The target is a SiaC family regulatory phosphoprotein domain-containing protein from Alphaproteobacteria, or possibly one domain of it. Its binding site spans helices and neighbouring loops, with nonpolar side chains set among charged and polar ones.

Target sequence: MVEHIKIMGTRSSPTVECNPETLVLHLAGESYPENTFDFYKPIAAWLESVLDQDDDDRPVTLNVELAYLNTGSIKSMMDMLDRLDEAHEDGRVVKVIWLCDPDNERIIELAEELLEDVSLPYQIITD

Starting design, a 79-residue minibinder: HITKEDITREAYRQFKEVLKSDHPSEEEAGYIISEVPSKIFLAIKKKGEYKEELDDLLESLEKEFVEEAQKEYLRRKNQ

A model of the two together, with the target as the first chain:
């Protein structure tokens, strides 16, 4: 059984919800936590647990509303995207939605760059 | 092929260019400065030259640039 993770955001770390009922992983805010590895470790473990369940074929969604990511957060995001792409290649229904403020050109450019090499279905929403 | 010295040199070159620029806000300046190592990370990954051994270098450069930017911003604010 996968747990329901809820993390309250701070100025430097995002709000996170890993919802086992919907299989939605939601990240919102800005991400430059003091220890990025420690912050993302339980989130990545949750995603791995959901994707490793052979008897659950429900769609998995990564829902991103991040306005800024430091280098460590970008690496963690890329690792999660790679894992989702592996699941997609194995036949799991997955998708990524990245909501961007249209005036935030930097985050739009980052989202485009991070998603350009994945094969899974994704949307970058700027409106 | 790409060395730690190459990465360090390029990171400092970009950081110095960002510091010379005028920025519209304190928050935007911080984001622009702290993005230098992230842009380098993404560029070397696209070229297929990224290795996990570069993580410590990129992390240390990011921390250094954030600290230098905070000092520079405080200096400008107090003038």
């Amino acid at each position: 059984m996968v747990e329901h993770i809820k993390i309250m955001g701070t100025r430097s770390s995002p709000t996170v919800e890993c919802n086992p009922e919907t299989l939605v992983l939601h990240l919102a805010g800005e991400s430059y936590p003091e220890n990025t590895f420690d912050f993302y470790k339980p989130i990545a473990a949750w995603l791995e647990s959901v994707l490793d369940q052979d008897d659950d074929d429900r769609p998995v969604t990564l829902n991103v509303e991040l306005a800024y990511l430091n280098t460590g957060s970008i690496k963690s995001m890329m690792d999660m995207l790679d894992r989702l792409d592996e699941a997609h290649e194995d036949g799991r229904v997955v998708k990524v939605i990245w909501l961007c403020d249209p005036d935030n050109e930097r985050i739009i450019e980052l989202a485009e760059e991070l998603l350009e090499d994945v094969s899974l279905p994704y949307q970058i929403i700027t409106d | 092929h790409i060395t730690k010295e190459d990465i360090t040199r390029e990171a400092y070159r970009q950081f110095k260019e960002v510091l010379k620029s005028d920025h519209p806000s304190e928050e935007e300046a911080g984001y622009i400065i702290s993005e230098v190592p992230s842009k380098i990370f993404l560029a070397i990954k696209k070229k297929g030259e990224y290795k996990e051994e570069l993580d410590d270098l990129l992390e240390s450069l990011e921390k250094e640039f954030v600290e230098e930017a905070q000092k520079e911003y405080l200096r400008r604010k107090n003038q």

On the target, the helical part of the site includes T71, the nonpolar I74, M78 and L114, the basic K75 and R106, and the acidic D79, D82, E113 and E116. Loops supply E30, Y68, L69, N70 and D117, among others. The binder meets this surface mainly through helix 2.

All structures and changes in binding described here are computed predictions, and none has been checked by measurement. Each mutant is built on, and compared with, the best design so far, called the template.

Problem: How does the starting design respond to I32F+E35I+E62Y?

Solution: With a predicted loss. In the template, binder I32 and E35 lie against target R106, E35 forms a salt bridge with it, and binder E62 on helix 3 hydrogen-bonds to target T71. The mutant has no reliable modelled pose. Giving up those carboxylates is a plausible cost, but the mutations cannot be judged separately.

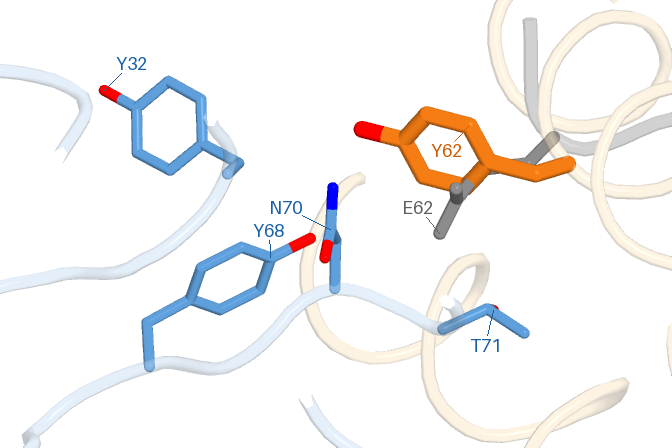
E62Y near target Y68, N70 and T71, with the old side chain in gray, the new one in orange and target residues in blue. In every panel, a dashed line is a polar contact in that particular model; the text follows the consensus of the predictions, so the two can differ.

Problem: Binder E27, on helix 2, sits near the like-charged target E30. What does E27N do?

Solution: The score is essentially unchanged, and the template stays. Asparagine removes the like-charge pairing but makes no lasting contact with the target, so relieving the repulsion alone seems to be worth little.

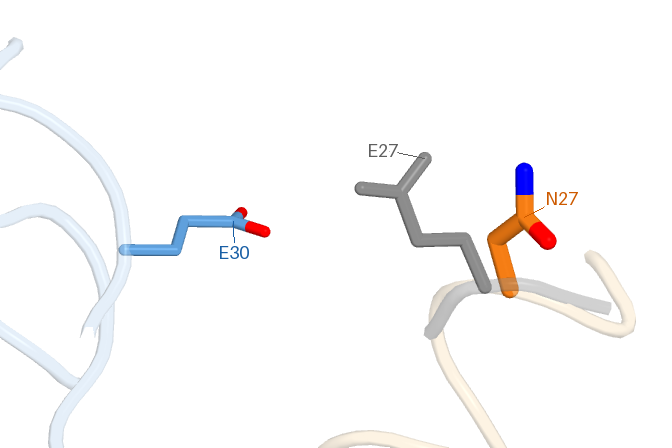
E27N beside target E30.

Problem: What follows from S38N, in the middle of helix 2?

Solution: This mutant is inferior by the score. Binder S38 hydrogen-bonds to the side chain and backbone of target T71. The mutant cannot be placed with confidence, but asparagine may be too large to reproduce the geometry of the small hydroxyl.

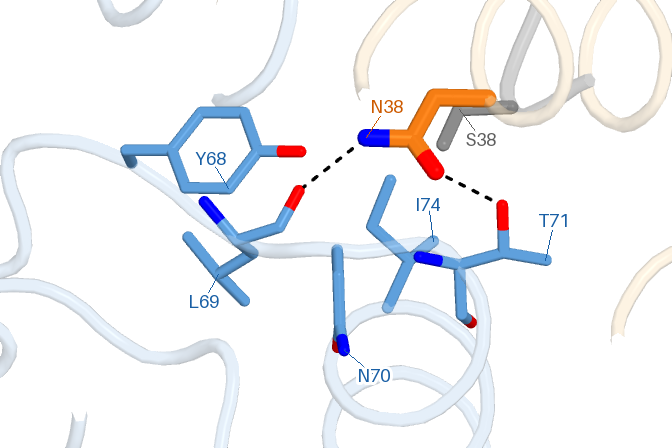
S38N among target Y68, L69, N70, T71 and I74.

Problem: How does E27K+S38Q compare with the template?

Solution: It is about level by the score and is not kept. Binder K27 forms a salt bridge with target E30. Binder Q38 trades serine's bonds to target T71 for hydrogen bonds to Y68 and the L69 backbone, and rests against N70, T71 and I74. Both mutations could be neutral, or their effects could cancel.

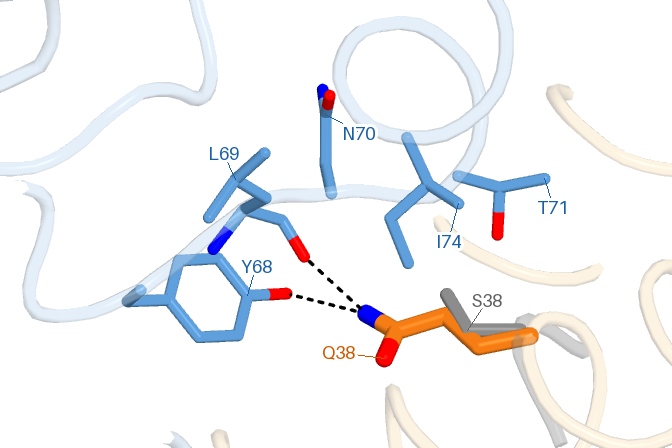
S38Q with target Y68, L69, N70, T71 and I74.

Problem: What happens when P37R puts an arginine into helix 2?

Solution: The result is a predicted loss. Binder P37 only grazes target T71, and the mutant has no dependable pose, so the contacts do not explain it. Removing a proline often steadies a helix, but a long, charged replacement may fit poorly here.

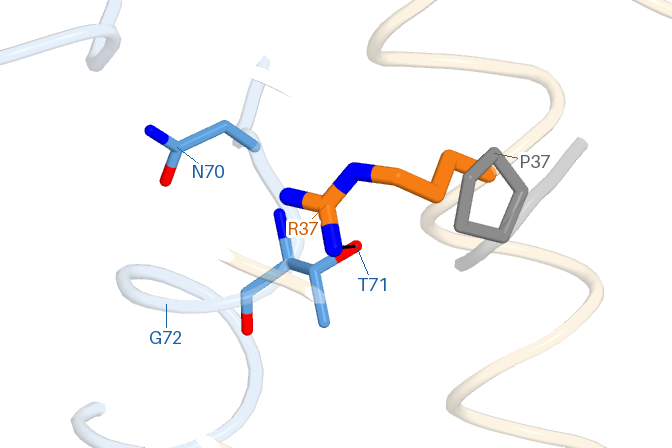
P37R near target N70, T71 and G72.

Problem: Where does S34L+L42Y, which enlarges side chains on helix 2, rank?

Solution: It is inferior by the score. In the template, binder S34 hydrogen-bonds to target Y68, while binder L42 nestles against target I74, M78 and E113. Leucine cannot make that hydrogen bond, and tyrosine may crowd its neighbours. With the pose uncertain and the mutations combined, neither can be singled out.

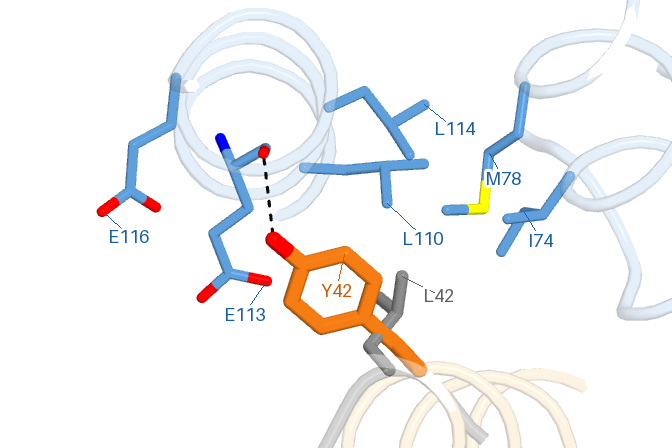
L42Y among target I74, M78, L110, E113 and L114.

Problem: What does the charge reversal E62K do on helix 3?

Solution: It brings a predicted loss, with no trustworthy pose. The binder's glutamate accepts hydrogen bonds from the backbone and side chain of target T71. Lysine's side chain can only donate them, so it probably cannot fill that role.

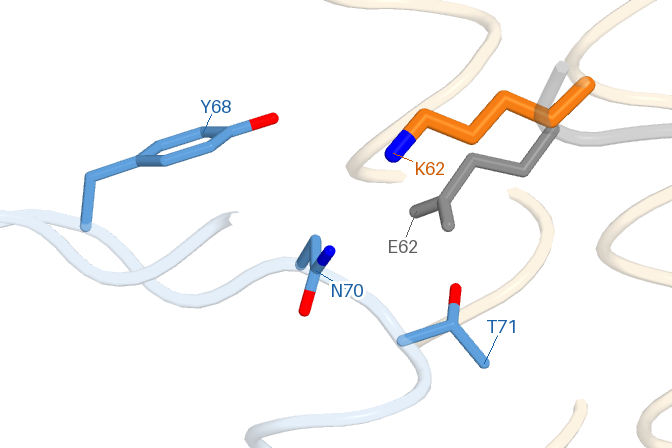
E62K near target Y68, N70 and T71.

Problem: How does S38Q fare alone?

Solution: By the score it is inferior. The serine hydroxyl that bonds to target T71 is gone, and no convincing pose emerges. Since E27K+S38Q is level with the same template, E27K appears to offset a cost of S38Q.

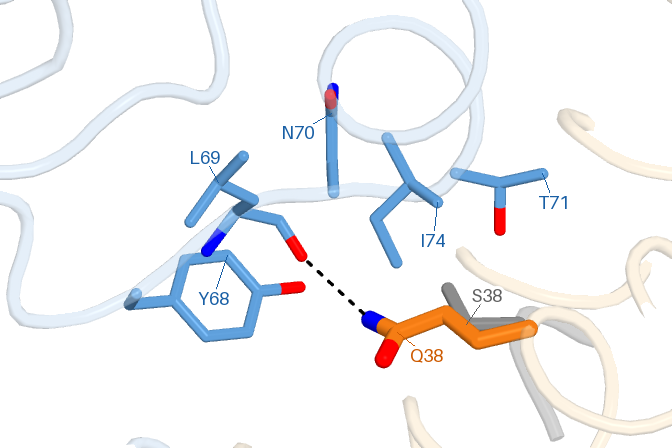
S38Q beside target Y68, L69, N70, T71 and I74.

Problem: And what of a nonpolar residue there, in S38M?

Solution: A loss is predicted. Methionine cannot replace serine's side-chain hydrogen bonds to target T71, and its own contacts are uncertain. Asparagine, glutamine and methionine all fall short, suggesting that this position prefers a small polar group.

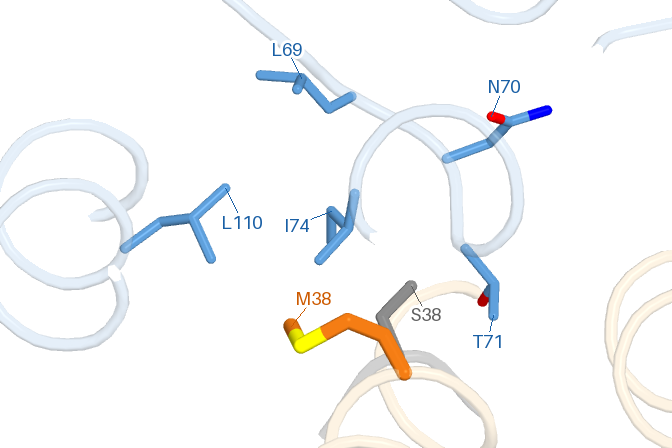
S38M among target L69, N70, T71, I74 and L110.

Problem: What is the effect of K46N, toward the end of helix 2?

Solution: The mutant is inferior by the score. Binder K46 lies along target E113 and forms salt bridges with E113 and E116. The mutant's placement is unresolved, but a shorter, neutral side chain would be expected to forfeit that attraction.

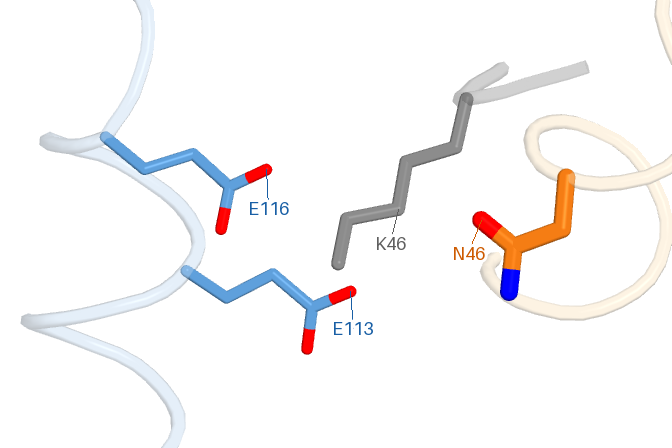
K46N, laid onto the earlier design's pose, with target E113 and E116.

Problem: How does I32S, on helix 2, change the ranking?

Solution: It gives a large predicted gain and becomes the template. Binder I32 leans against target R106, whereas S32 hydrogen-bonds to it. This single mutation earns the credit, probably because a small hydroxyl suits arginine's charged end better than a bulky hydrocarbon does.

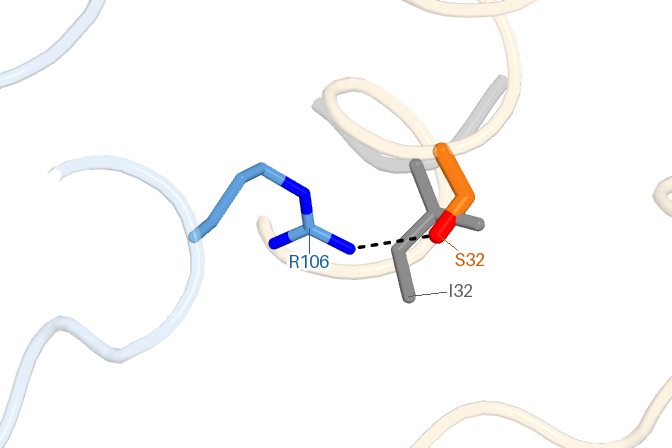
I32S beside target R106.

Problem: With binder S32 in place, what does S38Q+K45R do?

Solution: It yields a predicted loss and is set aside. Binder R45 keeps lysine's contact with target M78 and adds salt bridges to D79 and D82. Binder Q38 again reaches target Y68 and L69, giving up serine's side-chain bonds to T71. The added contacts do not account for a loss. S38Q is the likelier cause, given its earlier showing, but is not isolated here.

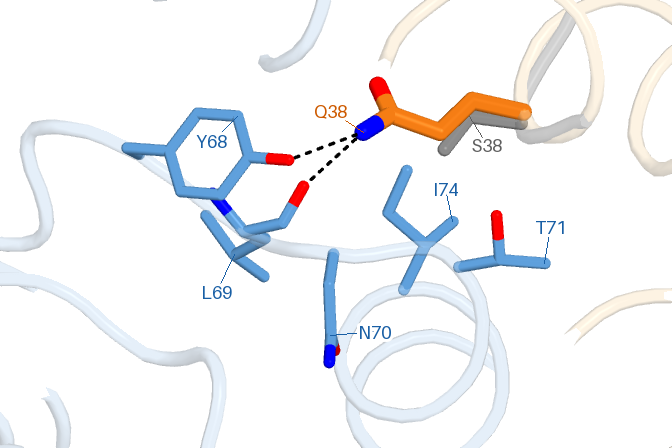
S38Q against target Y68, L69, N70, T71 and I74.

Problem: What comes of exchanging the helix 2 proline for leucine, in P37L?

Solution: A large predicted loss. Binder P37 makes only glancing contact with target T71, and the mutant cannot be positioned reliably, leaving the size of the drop unexplained. Evidently a nonpolar, helix-friendly residue is not sufficient here.

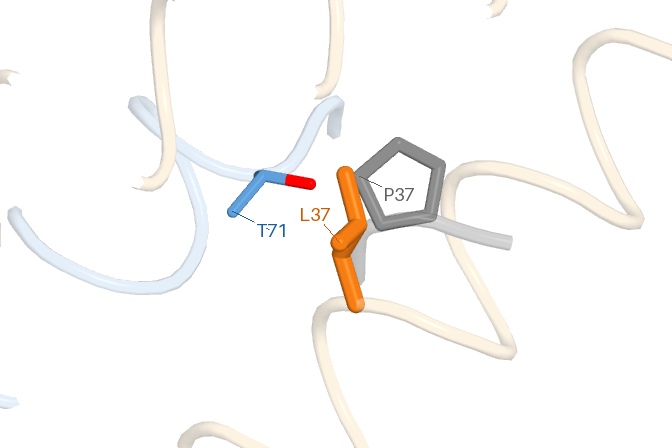
P37L beside target T71.

Problem: Where does E27K+P37I stand?

Solution: It is far superior by the score, and both mutations are carried forward. Binder K27 turns repulsion from target E30 into a salt bridge, and binder I37 settles against target T71. Elsewhere, binder E62 gains hydrogen bonds and packing with that threonine, while binder S38 loses its side-chain bonds to it and binder S32 loses its bond to target R106.

The earlier S38Q comparison supports a contribution from K27, but the shares are unknown. Isoleucine branches closer to the backbone than leucine or arginine and may fit where they do not.

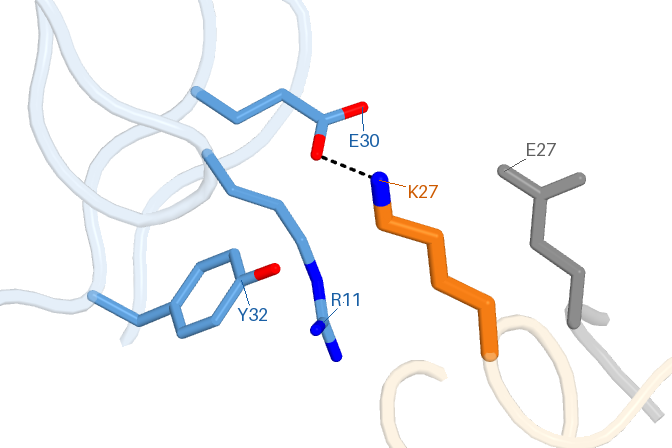
E27K with target R11, E30 and Y32.

Problem: What does E28I+I37V+E59D do across helices 2 and 3?

Solution: It is far inferior by the score, so the template stands. E28I removes a salt bridge to target R106, although binder S32 regains its hydrogen bond there. The smaller binder V37 still touches target T71. On helix 3, binder E59 only brushes target E34, and D59 has no persistent contact. The lost salt bridge is the most visible explanation, though any of the mutations may contribute.

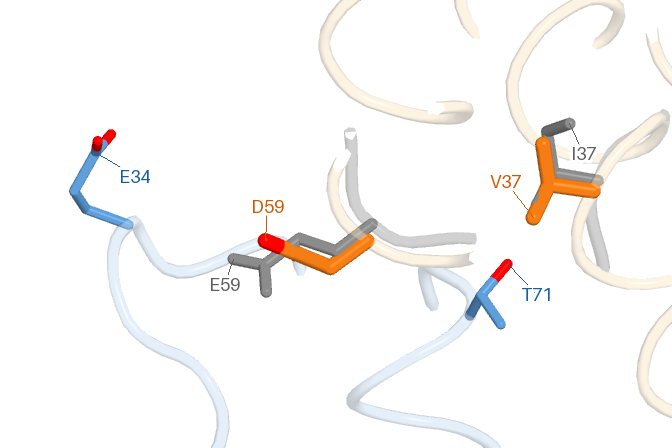
I37V and E59D with target E34 and T71.

Problem: How does I33G+L42I+K45R, all on helix 2, compare?

Solution: It is superior by the score and becomes the template. Binder position 33 has no stable target contact before or after. Binder L42 touches only target M78 in the preceding template, whereas I42 meets I74, E113 and L114. Binder R45 stays against target M78 and adds salt bridges to D79 and D82.

Elsewhere, binder S32 and S38 recover hydrogen bonds to target R106 and T71 respectively, and binder K46 gains one to the target's E113 backbone. Binder S38, F41 and D55 lose packing against target T71, M78 and K75 respectively. The new nonpolar fit and charge pairing may both help, but no mutation is isolated, and K45R also occurs in a losing mutant.

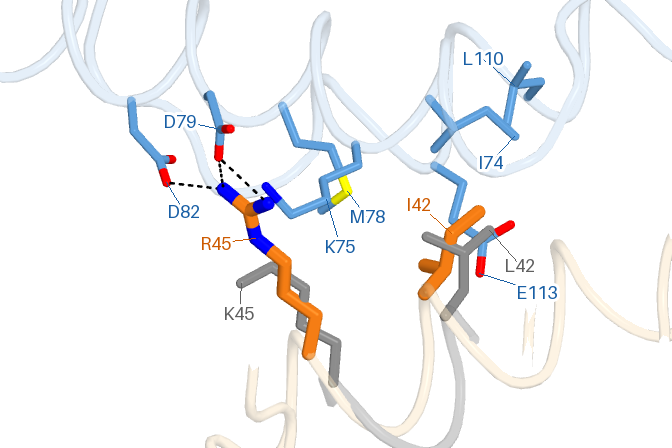
L42I and K45R with target I74, M78, D79, D82 and E113.

The best design of the series is this last mutant. It carries E27K+I32S+I33G+P37I+L42I+K45R, is far superior to the start by the score, and has a confidently predicted interface.

Final sequence: HITKEDITREAYRQFKEVLKSDHPSEKEAGYSGSEVISKIFIAIRKKGEYKEELDDLLESLEKEFVEEAQKEYLRRKNQ

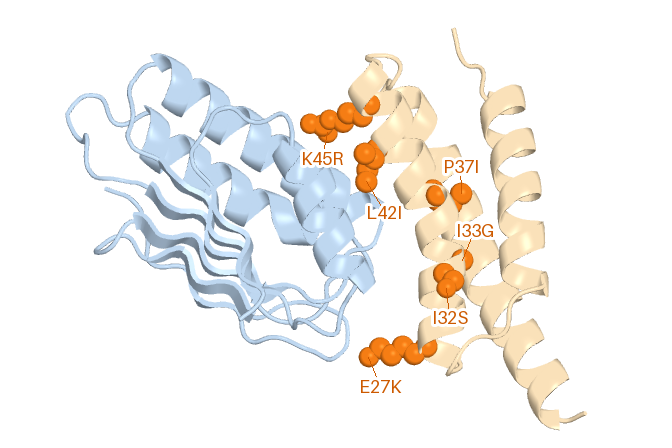
The final complex, with the target in pale blue, the binder in pale orange and side chains that differ from the start as orange spheres.

What, then, does this target want? The predictions favor a binder helix whose charges complement the site: lysine at 27 for target E30, acids at 28 and 35 for target R106, arginine at 45 for target D79 and D82, and lysine at 46 for target E116 and D117. They favor small hydroxyls at binder 32, facing target R106, and at binder 38, facing target T71, with glutamate at binder 62 accepting hydrogen bonds from that same threonine. Single mutations support the choices at 32, 38, 46 and 62 most directly.

In the modelled interface, binder I37, F41 and I42 cover the surface around target T71, I74 and L114, while binder Y31 and S34 engage target Y68. The isoleucines are favored only as parts of combinations, and the aromatics are never varied. The predictions disfavor larger side chains at binder 38, arginine or leucine at 37, asparagine at 46, lysine at 62, and combinations that replace the acids facing target R106 with nonpolar residues.